# Fitting a nanobody to a DRTGG domain

The target was a DRTGG domain protein from the bacterial candidate phyla, and the sequence used may be just one domain of it. The binding site lay mostly on helices, with neighbouring loops completing a surface of hydrophobic, polar and charged residues.

Target sequence: MNKFTVETVKNLIPCKECYVVEPERCVSSICASDLMSEVLIIAQKDGIIVTNLLNIQTIRTAEMVEASAIVFVRGKKPTKEMVELAKKSGISIYVTDKGMFETCGMLYEKGLSMLI

Starting nanobody, 120 residues: QVQLQESGGGLVQAGGSLRLSCAASGSTSGIKAMGWYRQAPGKEREQVAGIRVTGRTFYADSVKGRFTISRDNDTVYLQMNSLKPEDTAVYYCAAYSDAPESGSALYDYWGQGTQVTVSS

Folding the sequences together gives this model.
Amino acid sequence: MNKFTVETVKNLIPCKECYVVEPERCVSSICASDLMSEVLIIAQKDGIIVTNLLNIQTIRTAEMVEASAIVFVRGKKPTKEMVELAKKSGISIYVTDKGMFETCGMLYEKGLSMLI
Amino acid sequence: QVQLQESGGGLVQAGGSLRLSCAASGSTSGIKAMGWYRQAPGKEREQVAGIRVTGRTFYADSVKGRFTISRDNDTVYLQMNSLKPEDTAVYYCAAYSDAPESGSALYDYWGQGTQVTVSS
């Protein structure tokens, strides 16, 4: 069984670190969705949220589900307000130039999965 | 539209308990999560506890073991035990809802707030 942490996410996908907090915090699953109501239903604690939705509500949703990290796809960068909220909530933010399908595929190959 | 009404705030001595209530009304069928935030004087608003439509809950580290969030229909409760002066704040109820036209994001709705004061 592979154990992943926030610190090791950079080895899972080609990404940039917008903000990293609590580098030893677990990362055990992914939830890939642009629909935040779906994230609230299915996301697991200590997961990664993978999304196109560049919105402050994405950070608030991540806080509610106790996500360890968010990966924004297609090179989308969060605003300062989003980063500040994530910092207070203990949520790391990564950005990848890859699209949703490729990002999810890479995470899945490394041993992360989503329970639906 | 969703309307939120908080109640149950007040003055309590350290070590005491209070129970906050938040009743949601209006177009409540789209609510996917509800929770409590608080704001102390001179500080930023912070999340205290939340409950998802699935029943799963979240608590800030500062309140774990002391506060319990629960829901009965469209009313959410926050049971606050072993209160400390540091818990003094205005407590706000929030609801996160989808709407038929919302697309990807949630709408957030907020109550007016209820004061909790914990004296030493």
């Amino acid at each position: 069984m592979n154990k992943f942490t926030v610190e090791t996410v950079k080895n899972l996908i080609p990404c940039k670190e917008c903000y990293v907090v609590e580098p030893e915090r677990c990362v055990s699953s992914i939830c890939a969705s642009d629909l935040m109501s779906e994230v609230l239903i299915i996301a697991q604690k200590d997961g990664i949220i993978v999304t196109n939705l560049l919105n402050i509500q994405t950070i608030r949703t991540a806080e509610m589900v106790e996500a360890s990290a968010i990966v924004f796809v297609r090179g989308k960068k969060p605003t300062k307000e989003m980063v500040e909220l994530a910092k207070k909530s203990g949520i790391s933010i990564y950005v990848t130039d890859k699209g949703m399908f490729e990002t999810c595929g890479m995470l899945y190959e490394k041993g992360l999965s989503m329970l639906i | 539209q969703v309307q939120l009404q908080e109640s149950g705030g007040g003055l309590v001595q350290a070590g005491g308990s209070l129970r906050l209530s938040c009743a949601a009304s209006g177009s409540t069928s789209g609510i996917k999560a509800m929770g409590w935030y608080r704001q102390a004087p001179g500080k930023e608003r912070e999340q205290v506890a939340g409950i998802r439509v699935t029943g799963r809950t979240f608590y800030a580290d500062s309140v774990k073991g002391r506060f319990t969030i629960s829901r009965d229909n469209d009313t959410v409760y926050l049971q606050m035990n072993s209160l400390k002066p540091e818990d003094t704040a205005v407590y706000y109820c929030a609801a996160y809802s989808d709407a038929p036209e919302s697309g990807s994001a949630l709408y957030d709705y907020w109550g007016q707030g209820t004061q909790v004061t914990v004296s030493s």

Every structure and binding outcome here was predicted by computer, and none was measured. Residues are numbered sequentially along each chain, without an antibody numbering scheme. Each mutant was compared with its parent sequence, the best design up to that point.

## The binding loops facing the target's helices

The first mutant combined F58Y and L106K, and its predicted affinity fell below the parent's. F58 in CDR2 had rested against target E66, and L106 in CDR3 against target M36, S37 and L40. The mutant could not be placed reliably. A charge on that largely hydrophobic patch was a plausible cause, but the two mutations were not tested separately.

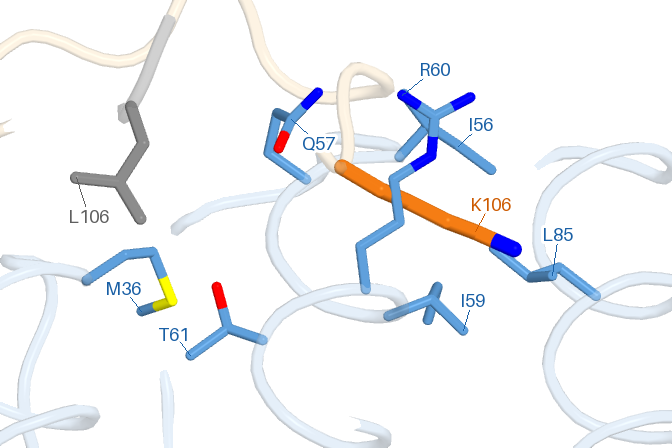
L106K laid onto the parent's pose near target M36, Q57 and R60, with the old side chain gray, the new one orange and target residues blue. These views use one predicted model apiece and draw its polar contacts as dashes; the text goes by what most predictions agree on, which may be fewer bonds.

The K32F substitution in CDR1 reduced predicted affinity. The lysine had lain against target S37. With phenylalanine, no dependable binding geometry emerged, leaving no contacts to explain the loss.

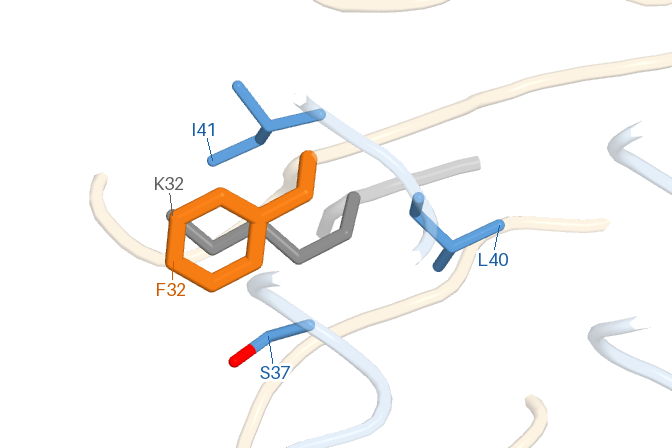
K32F beside target S37, L40 and I41.

F58K seemed to enhance computed affinity greatly. Where phenylalanine had contacted target E66, lysine also reached M64 and hydrogen-bonded to the backbone of E63. A flexible, positive side chain probably suited this acidic edge. Although binder S104 lost its hydrogen bonds to target D34 and M36 and its contact with L53, this mutant became the parent sequence.

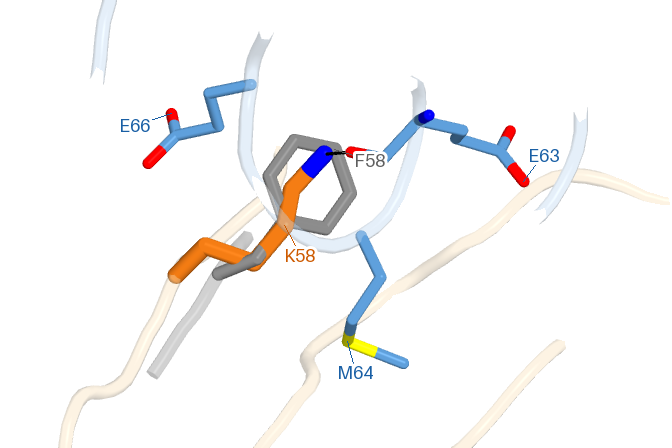
F58K with target E63, M64 and E66.

S104G in CDR3 gave a binder predicted to be tighter, and it was carried forward. Serine had only grazed target L35, and glycine grazed L35 and S37, so contacts explained little. Glycine's backbone freedom may have helped the loop settle.

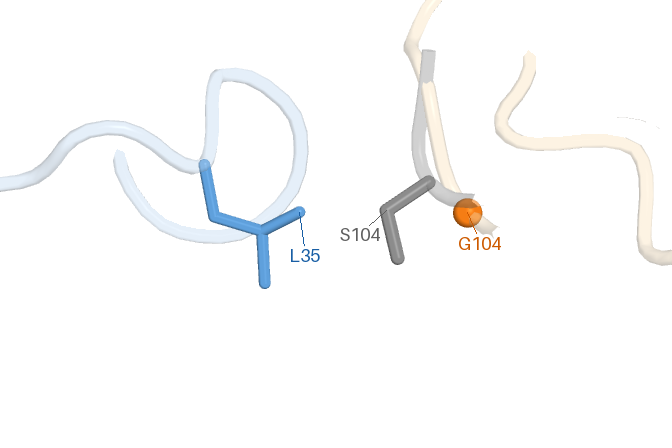
S104G near target L35.

The binder with G50D in CDR2 was expected to bind far less avidly than its parent. Glycine had just brushed target M64, whereas aspartate pressed against it. CDR3 gained contacts, but binder K32 lost target L40 and I41, and binder E44 stopped packing against target K88. There was probably little room for a side chain beside M64, least of all a charged one.

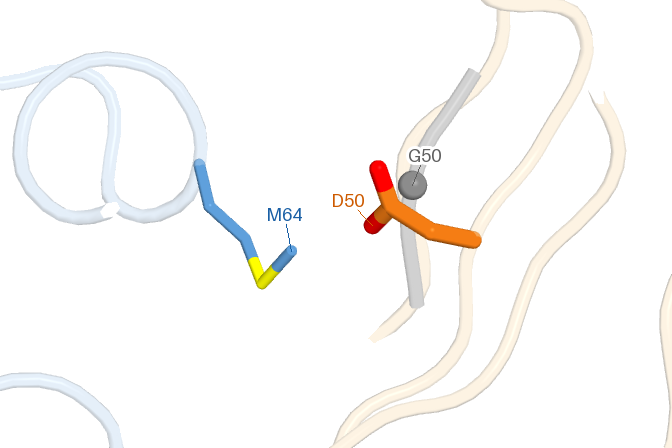
G50D next to target M64.

The G103P mutant showed reduced binding in the model. This CDR3 glycine had made no steady contact, and proline only skimmed target L35. Binder G104 gained a backbone hydrogen bond to target M36, while binder K32 lost target I41. Proline may have restricted the loop, though the contacts gave no clear answer.

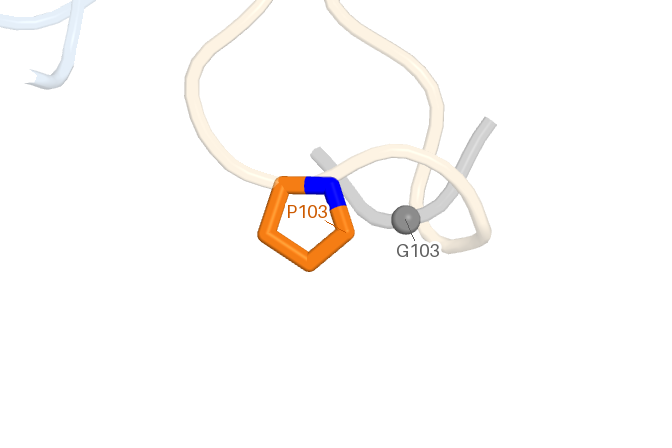
G103P, with no target residue close enough to draw.

## CDR1 and CDR2 around target L40 and M64

With R52D, predicted affinity sank far below the parent's. The CDR2 arginine had hydrogen-bonded to the backbone of target L40 and A43 while lying across L40, M64 and V65. The mutant had no reliable placement. Short, negative aspartate was probably a poor partner for both hydrophobic side chains and backbone carbonyls.

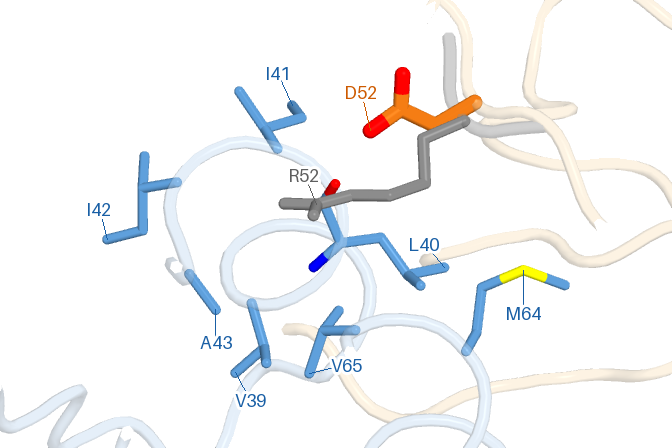
R52D laid onto the parent's pose, with target L40, A43, M64 and V65.

The K32Y substitution was about neutral for predicted affinity and was not kept. Tyrosine covered target S37, L40 and I41, as lysine did, and the backbone bond between binder G104 and target M36 appeared. An aromatic ring could therefore fit here. The earlier K32F result might have reflected either the missing hydroxyl or the different parent.

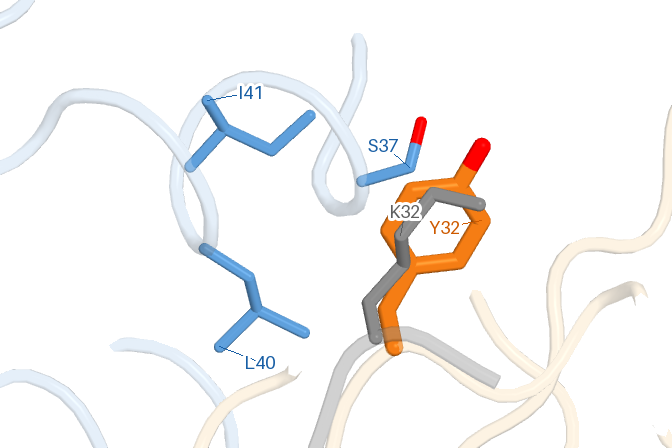
K32Y beside target S37, L40 and I41.

I51V in CDR2 seemed to leave computed affinity intact, and the parent stayed. Both side chains made only glancing contact with target M64, so one carbon fewer probably mattered little. Binder E44 lost its packing against target K88 at no evident cost.

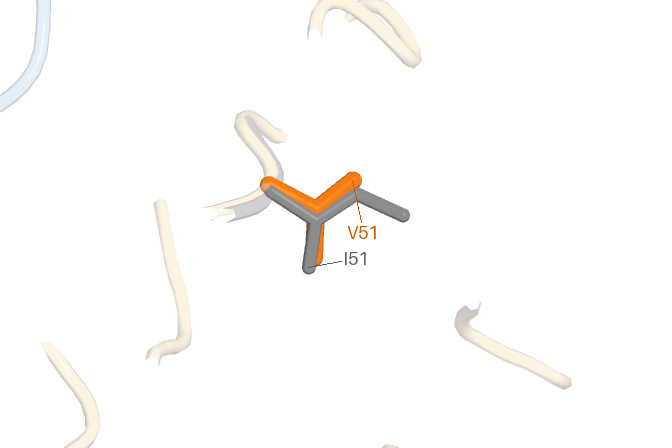
I51V, with no target residue near enough to show.

Pairing R52K with L106Q gave a binder predicted to be far looser, with no trustworthy pose. Lysine kept the charge but lacked arginine's reach and forked hydrogen-bonding tip, which had served target L40 and A43. Glutamine put a polar group where leucine had met target M36 and L40. Either or both could have been responsible.

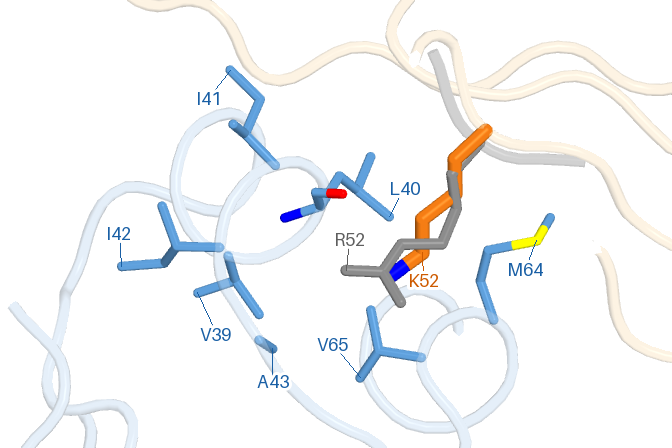
R52K laid onto the parent's pose, with target L40, A43, M64 and V65.

The binder with R52M was expected to bind about as avidly as its parent, so arginine stayed. Methionine gave up the backbone hydrogen bonds but still lay against target L40 and M64. Binder Y37 and R56 gained hydrogen bonds to target E63 and V65, respectively, while CDR1 lost some packing. Positive charge thus looked dispensable at position 52, perhaps because hydrophobic contact remained and other residues compensated.

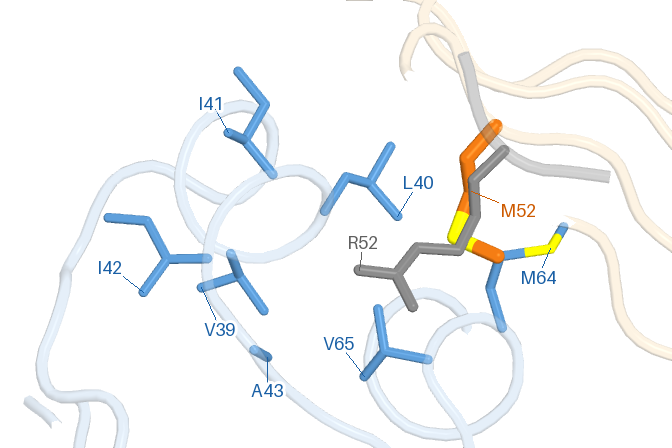
R52M with target L40, A43, M64 and V65.

## The hydrophobic centre and its rim

The Y96E mutant's predicted affinity dropped far below the parent's. The CDR3 tyrosine had leaned on target R60 and M64, and with glutamate the complex could not be modelled confidently. A salt bridge to R60 might have looked attractive, but this position apparently needed nonpolar surface.

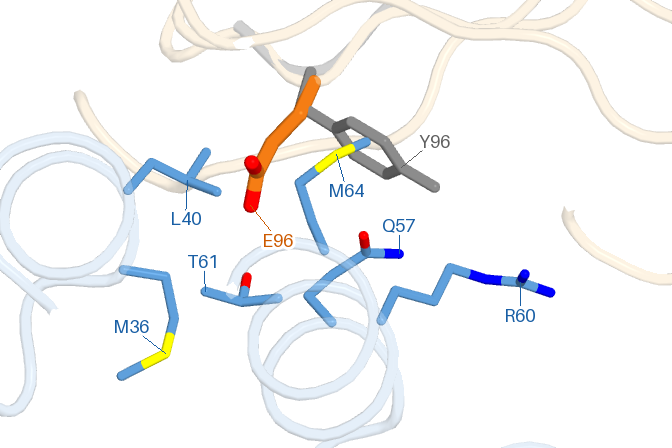
Y96E laid onto the parent's pose, near target L40, R60 and M64.

The G50A substitution sharply reduced predicted affinity. Glycine had scarcely touched target M64, yet one added methyl group left no convincing pose. Together with G50D, this suggested that the position needed glycine's small size or its backbone geometry.

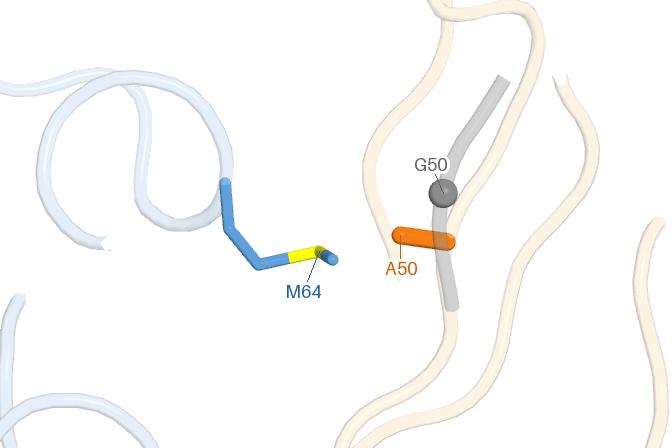
G50A next to target M64.

Y96L and Y107D, both in CDR3, together seemed to enhance computed affinity, and both entered the parent sequence. Leucine kept target R60 and exchanged M64 for L40, consistent with a nonpolar preference. Position 107 only brushed target Q57 before and after. Binder Y37 gained a hydrogen bond and packing with target E63, and binder G104 bonded to the target M36 backbone, while binder K32 lost target I41. Neither mutation could be credited alone.

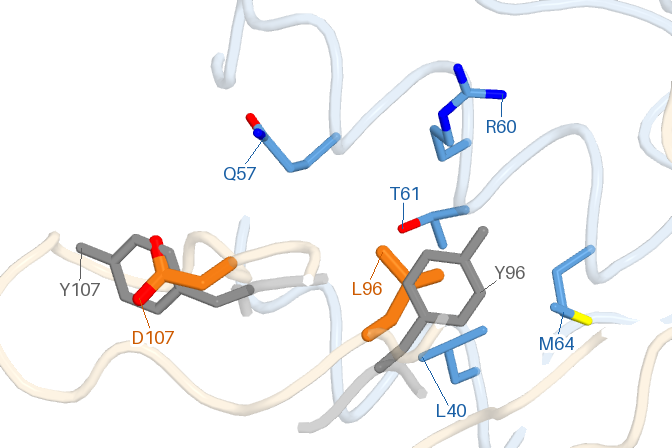
Y96L and Y107D with target L40, Q57, R60 and M64.

Combining M34P in CDR1 with G104L gave a binder predicted to be much looser. Binder position 34 remained marginal to target M64, while L104 kept the bond to target M36 and added contacts with D34 and L35. However, binder L96 shifted from target L40 to Q57, and binder D108 lost its hydrogen bond to Q57. Proline may have strained the fold, or leucine displaced CDR3.

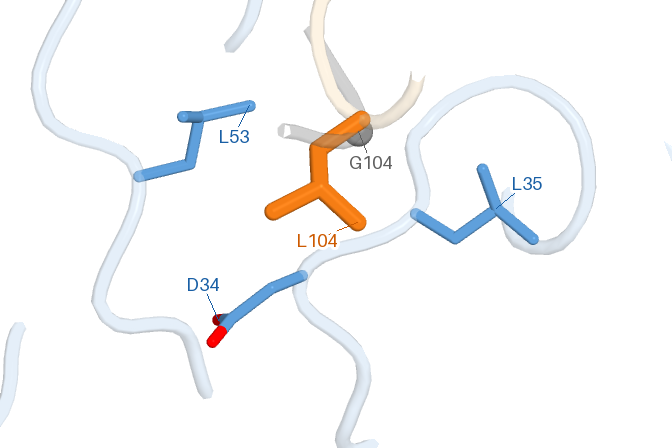
G104L with target D34, L35 and L53.

The binder with T54N in CDR2 was expected to bind about as avidly as its parent and was not kept. Threonine's packing against target I41 gave way to a hydrogen bond with that residue's backbone, while binder R52 lost its bond to target A43. The changes may simply have cancelled out.

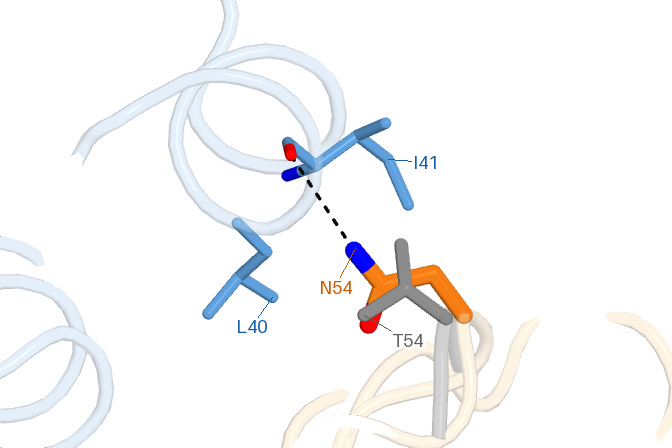
T54N beside target L40 and I41.

## The interface as a whole

The best design carried F58K, Y96L, S104G and Y107D. It was predicted to bind far better than the starting nanobody, with moderate confidence in the modelled interface.

Final sequence: QVQLQESGGGLVQAGGSLRLSCAASGSTSGIKAMGWYRQAPGKEREQVAGIRVTGRTKYADSVKGRFTISRDNDTVYLQMNSLKPEDTAVYYCAALSDAPESGGALDDYWGQGTQVTVSS

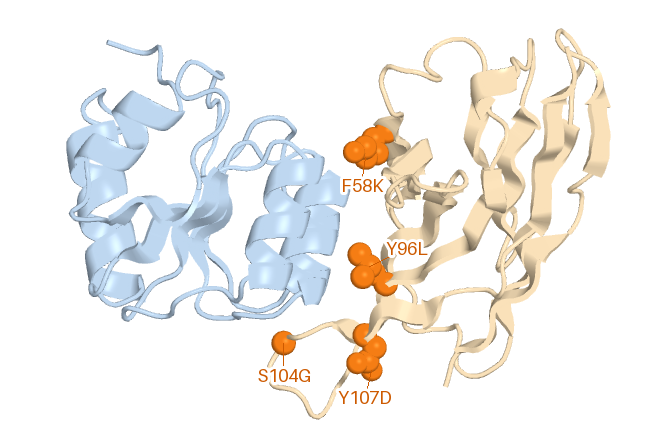
The final complex, with the target pale blue, the binder pale orange and side chains that differ from the start as orange spheres.

The predictions favored nonpolar cover for target M36, L40 and M64, supplied by binder A33, L96, L106 and a long side chain at 52, either arginine or methionine. Around that centre they favored polar partners, most clearly lysine at 58 beside target E63 and E66. Binder Y37, D108 and E44 also paired with target E63, Q57 and K88, respectively, though they were never mutated.

The models preferred glycine at binder positions 50, 103 and 104, and tolerated K32Y, I51V and T54N. They argued against acidic residues at 52 or 96 and even a small side chain at 50. Polar replacements for L106, proline at 34 and leucine at 104 also looked risky, although that evidence came only from double mutants.